# Fitting a four-stranded minibinder to a helical surface

How does a binder cover a patch of methionine, leucine and alanine side chains while also accommodating the glutamines and glutamates among them? Nonpolar groups favor close packing, but polar groups need partners once water is displaced. That is the problem on this largely helical site of a DUF6894 domain-containing protein from Methylobacterium.

The target sequence is: MPRFFGHMHTPAGIEVDRTGLEFPSFEAAYLAICQCIMEIMSEADVRKILPERCWFEITDAAGRCLMKVPFAEAVEQALRALRDAARR

Our starting binder, 67 residues long, is: GKKYKLKMVLEGRRVNDRNLLVQIVTLLDEDGNVVAEASISAPVSDPEVIDPDTYEPETAVIPVELD

Every structure and effect here is computed, with outcomes resting on how a prediction rates the interface, and nothing is measured. Mutations are always in the binder, and each mutant is compared with the parent sequence, the best design up to that point.

## The polar groups within the interface

With I40K/P43L/E58Q introduced, the predicted affinity for the target rises, and this mutant becomes the parent sequence. Ile40 lies against target Leu31 and Ala81; lysine keeps the Leu31 contact and hydrogen-bonds to target Gln77. Gln58 retains the backbone hydrogen bond to target Gln35 while removing a negative charge near target Glu39, which plausibly eases repulsion. Position 43 gives up its packing on target Glu27, and binder Gln23 switches its hydrogen bonding from target Leu31 and Gln35 to Gln77. No single mutation can take the credit.

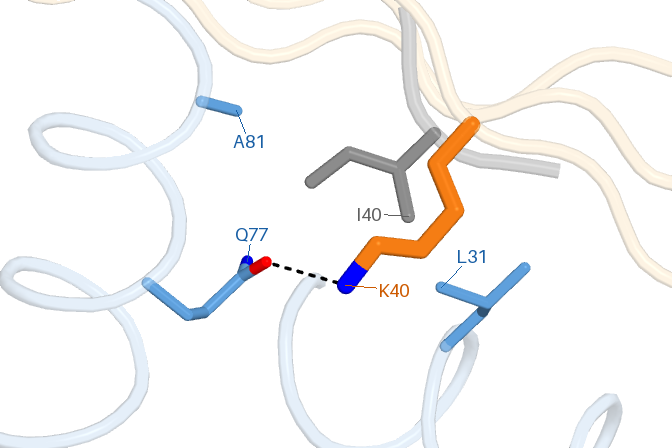
I40K beside target Leu31, Gln77 and Ala81, with the old side chain gray, the new one orange and target residues blue. Only one of the repeated predictions is pictured each time, with dashes for its possible hydrogen bonds; only those that persist from model to model count as bonds in the text.

## Across the face of the sheet

In this binder, L6A/S41D is predicted to impair binding severely. Leu6, on the first strand, rests on target Met38, Val75 and Ala78, whereas binder Ser41 only grazes target Leu31. The mutant cannot be placed reliably, but alanine may leave a nonpolar gap, and aspartate brings charge near a leucine.

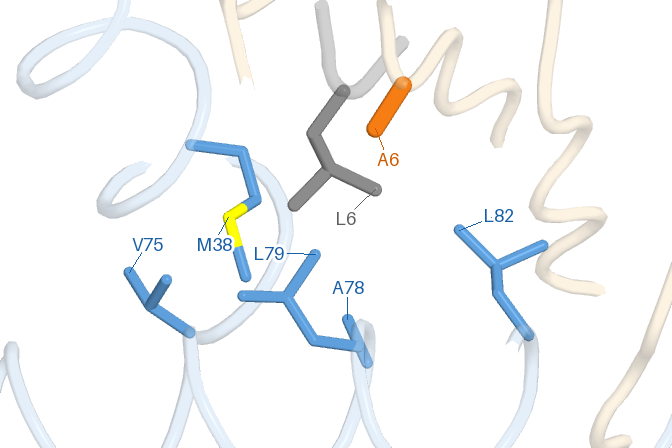
L6A with target Met38, Val75, Ala78, Leu79 and Leu82.

As far as predicted binding goes, V9E/Q23F/K40Y is highly detrimental. Val9 is marginal, but Gln23 and Lys40 both contact target Leu31 and hydrogen-bond to target Gln77. No dependable complex emerges. Phenylalanine cannot make that hydrogen bond, and two aromatic rings may crowd the spot.

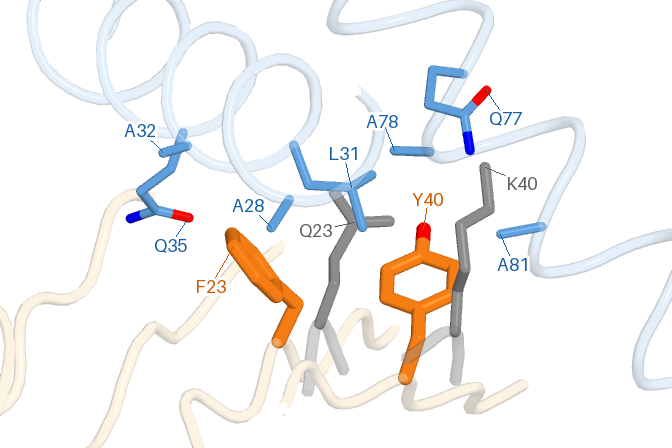
Q23F and K40Y around target Leu31, Gln35 and Gln77.

The M8N/A38Y/A60V mutant is one to drop, with far weaker modelled binding. Met8 spans target Cys34, Gln35 and Met38, a largely nonpolar berth that seems ill suited to short, polar asparagine. Binder Ala38 meets target Ala81 and Leu82, and Ala60 meets target Met38 and Glu39. Either alanine may lack room to grow, though the mutant's placement is too uncertain to tell.

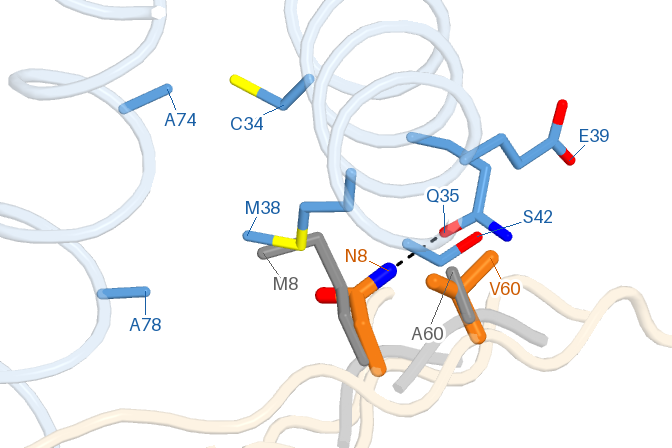
M8N and A60V with target Cys34, Gln35, Met38 and Glu39.

## Along the third and fourth strands

Consider E37L/A42G. Relative to the parent sequence, predicted affinity is sharply lowered, and the model finds no convincing fit. Binder Glu37 only skims target Leu82 and Ala85, while Ala42 sets its methyl against target Glu27 and Ala28. Glycine removes that methyl and may also loosen the strand.

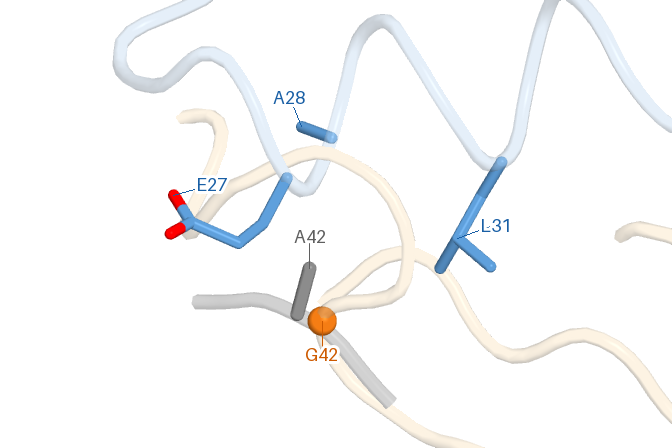
A42G, overlaid on the parent's pose, with target Glu27, Ala28 and Leu31.

With S41A/S45V/A60I introduced, the expected affinity falls steeply, leaving the binder's position unresolved. The two serines hardly reach target Leu31 and Pro24, respectively. Ala60, against target Met38 and Glu39, again receives a branched side chain, so crowding is a reasonable suspicion, though unproven.

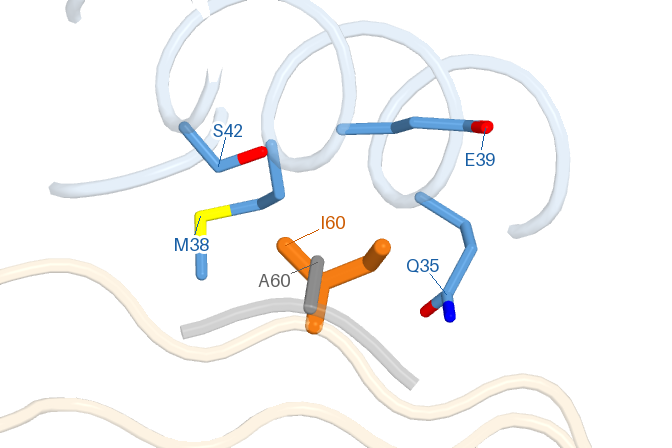
A60I beside target Gln35, Met38, Glu39 and Ser42.

Introducing A42Q/L43F/I62A greatly impairs predicted binding. Gln42 has no lasting contact where alanine met target Glu27 and Ala28, and Phe43 merely brushes target Pro24. Ile62 covers target Met38, Met41 and Ser42, but alanine reaches only Met38. Binder Lys40 also disengages. Lost packing at both ends of the site is a likely explanation.

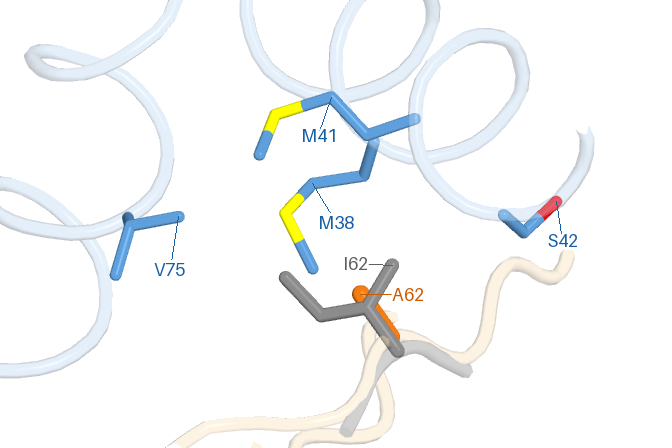
I62A with target Met38, Met41, Ser42 and Val75.

For predicted binding, V9T/A42V is beneficial, and both mutations join the parent sequence. Threonine, like valine before it, only grazes target Gln35. Val42 keeps alanine's contacts with target Glu27 and Ala28 and adds Leu31. A compact, branched side chain suits a strand and probably fills this space better, although the two mutations are not separated. Lys40 loses target Leu31 and Gln77, so those contacts appear dispensable here.

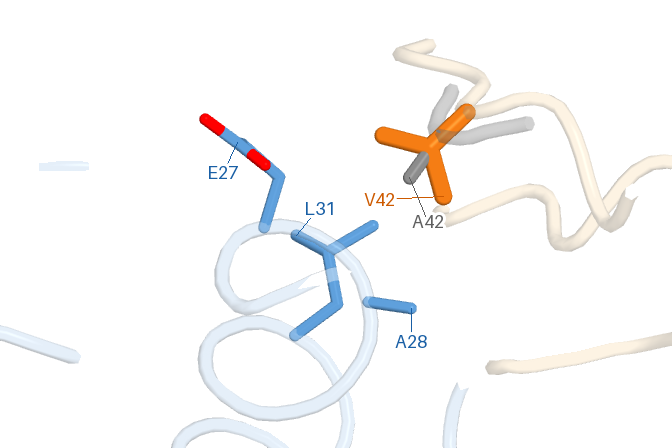
A42V against target Glu27, Ala28 and Leu31.

## The loop and the strands around Gln35

We set aside the V44Y/T59L mutant, which is predicted to bind far worse. In the loop, tyrosine rests on target Pro24 as valine does, while Leu59 loses threonine's faint contact with target Gln35. Elsewhere, binder Met8 loses its backbone hydrogen bond to Gln35, Gln23 its bond to target Gln77, and Val49 its contact with target Met1. Despite new packing between Gln58 and target Glu39, the sheet seems less well seated.

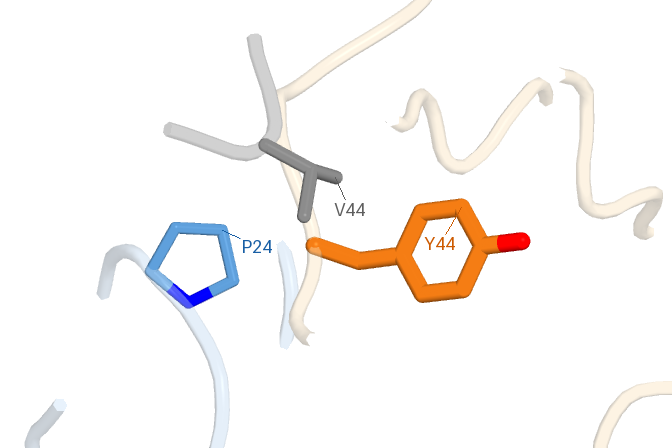
V44Y next to target Pro24.

Take M8L/L21M/I62V. The modelled affinity is much lower than the parent's, with no trustworthy arrangement of the chains. Leucine lacks Met8's flexible reach across target Cys34, Gln35 and Met38, and valine trims Ile62 beside target Met41. Leu21, on target Ala28, changes shape too. All three stay nonpolar, which suggests that shape matters.

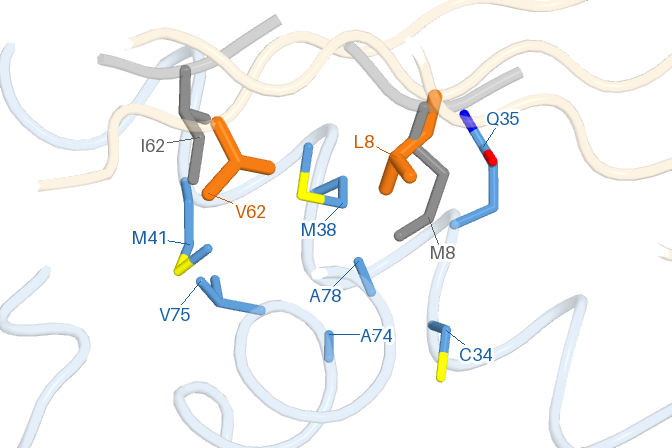
M8L and I62V, overlaid on the parent's pose, with target Cys34, Gln35, Met38 and Met41.

With M8L/V49M introduced, predicted affinity drops heavily, and the binding geometry is unclear. Val49, a loop contact with target Met1, grows longer, and Met8 again becomes leucine. The recurrence hints that an unbranched chain fits best beside target Met38, but M8L never appears alone.

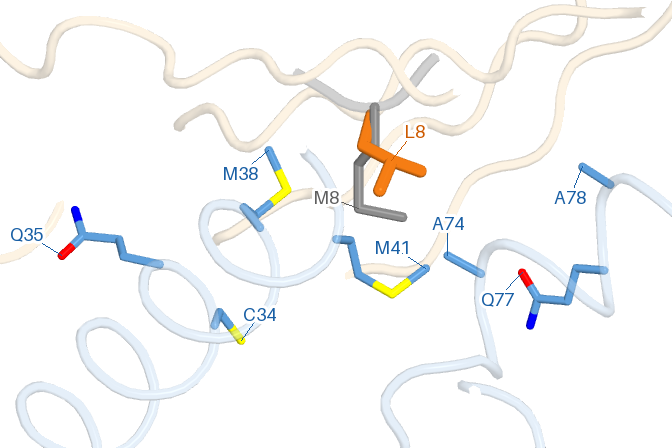
M8L among target Cys34, Gln35, Met38 and Ala78.

In this binder, L10K/L27F/L66A is expected to impair binding badly. Leu10 lies on target Leu31, Ala32 and Gln35, where lysine could bury a charge. Alanine shortens Leu66, which reaches target Leu79, while binder Leu27 is peripheral, near target Leu82. Without a reliable complex, these remain possibilities.

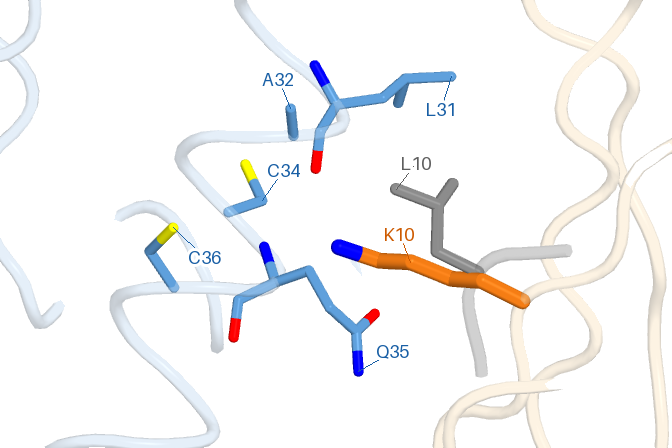
L10K, overlaid on the parent's pose, with target Leu31, Ala32 and Gln35.

As far as modelled binding goes, Q23E/A38Q/I62L is very detrimental, and no placement is credible. Glutamate puts charge where Gln23 meets target Leu31 and Gln77. Glutamine may be too large for binder Ala38's place against target Ala81 and Leu82, and leucine moves Ile62's branch point beside target Met38 and Met41.

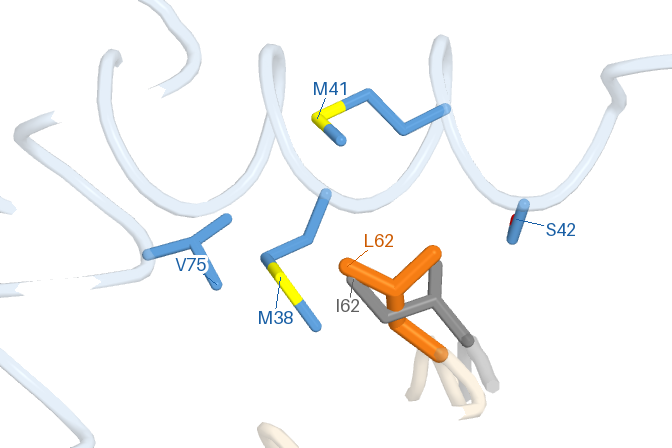
I62L with target Met38, Met41, Ser42 and Val75.

## The rim of the site

The L21W/V44S mutant is predicted to bind worse, so we leave it behind. Tryptophan trades Leu21's contact with target Ala28 for one with target Phe23. Ser44 still touches target Pro24, but offers less nonpolar surface than valine. Either change could account for the loss.

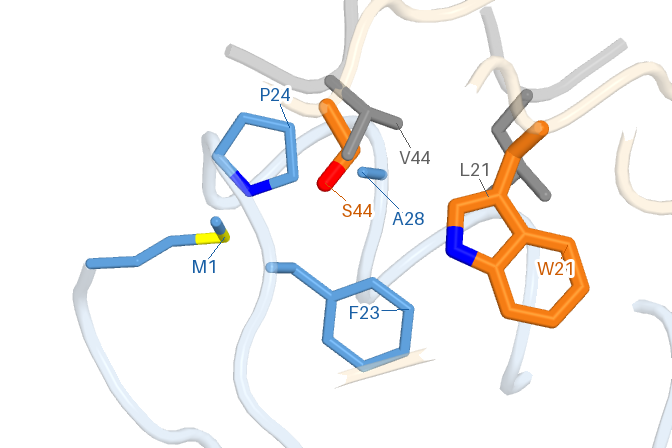
L21W and V44S near target Phe23, Pro24 and Ala28.

Consider T59D/V61L. Against the parent sequence, computed affinity is lowered. Both fourth-strand positions stay marginal, 59 near target Gln35 and 61 near target Ser42. Asp59, however, brings negative charge toward target Glu39, which may be repulsive. Binder Leu21 also loses target Ala28, a distant change the local contacts do not explain.

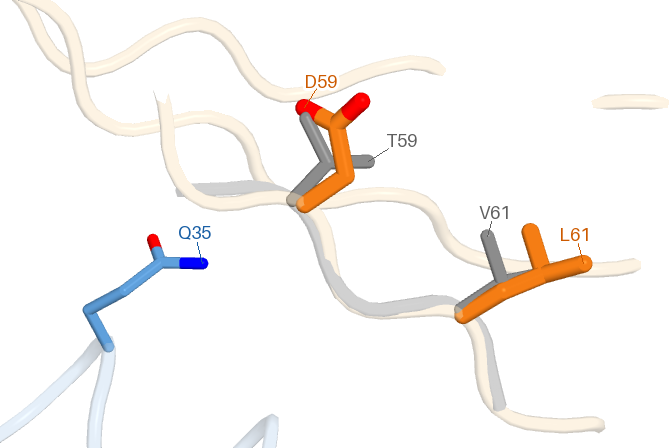
T59D and V61L with target Gln35.

With V42F/V44S/V49I introduced, predicted affinity plunges, and the model cannot settle on a complex. Phenylalanine may overfill Val42's place against target Glu27, Ala28 and Leu31. The loop's contacts with target Pro24 and Met1 are altered too, so the cause stays open.

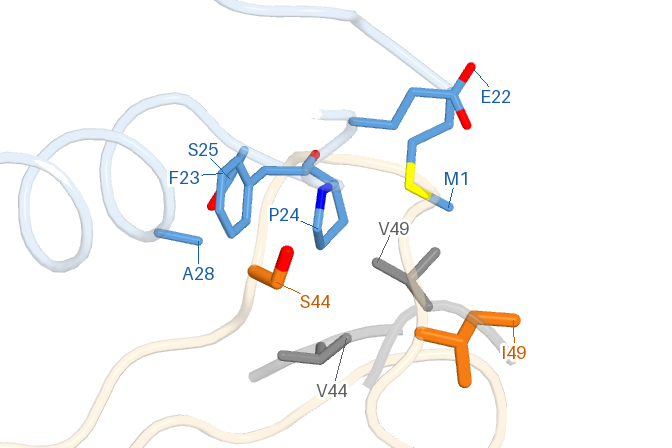
V49I and V44S, overlaid on the parent's pose, with target Met1, Phe23 and Pro24.

Introducing A36S/I62M strongly impairs predicted binding, leaving the docking uncertain. Binder Ala36 scarcely meets target Leu82, so suspicion falls on exchanging Ile62 for flexible methionine against target Met38, Met41 and Ser42. Every mutant replacing this isoleucine fares far worse, although each carries other mutations.

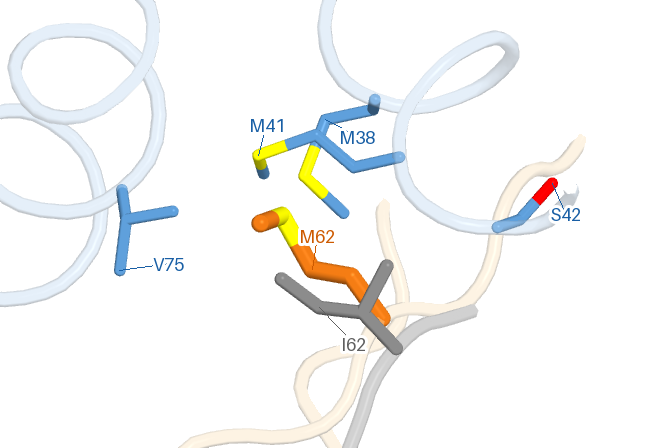
I62M, overlaid on the parent's pose, with target Met38, Met41, Ser42 and Val75.

## The interface as a whole

The best design carries V9T/I40K/A42V/P43L/E58Q. It has a confidently modelled interface and is predicted to bind far better than the start.

Its sequence is: GKKYKLKMTLEGRRVNDRNLLVQIVTLLDEDGNVVAEASKSVLVSDPEVIDPDTYEPQTAVIPVELD

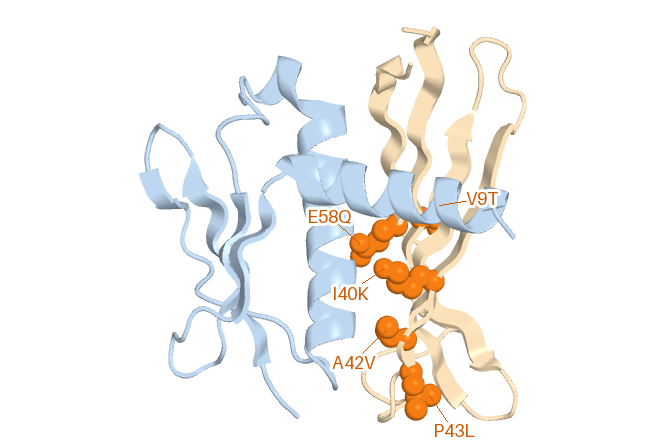
The final complex, with the target pale blue, the binder pale orange and side chains that differ from the start as orange spheres.

What does this target want? The predictions favor a closely fitted nonpolar face: binder Leu6, Met8 and Ile62 around target Met38, Leu10 and Val42 on target Leu31, and Val25 and Leu66 on target Leu82 and Leu79. Small side chains seem to suit binder positions 38 and 60, and a compact branched one suits 42. At the rim, the predictions favor keeping Leu21 and the loop valines, 44 and 49.

The favored polar contacts are backbone hydrogen bonds from binder residues 8, 10 and 58 to target Gln35, and a hydrogen bond between binder Gln23 and target Gln77, with neutral residues near target Glu39. The predictions argue against shrinking or reshaping the nonpolar anchors, putting charge among them, and adding bulky rings at close contacts. Because mutations always come in groups here, each preference remains an inference.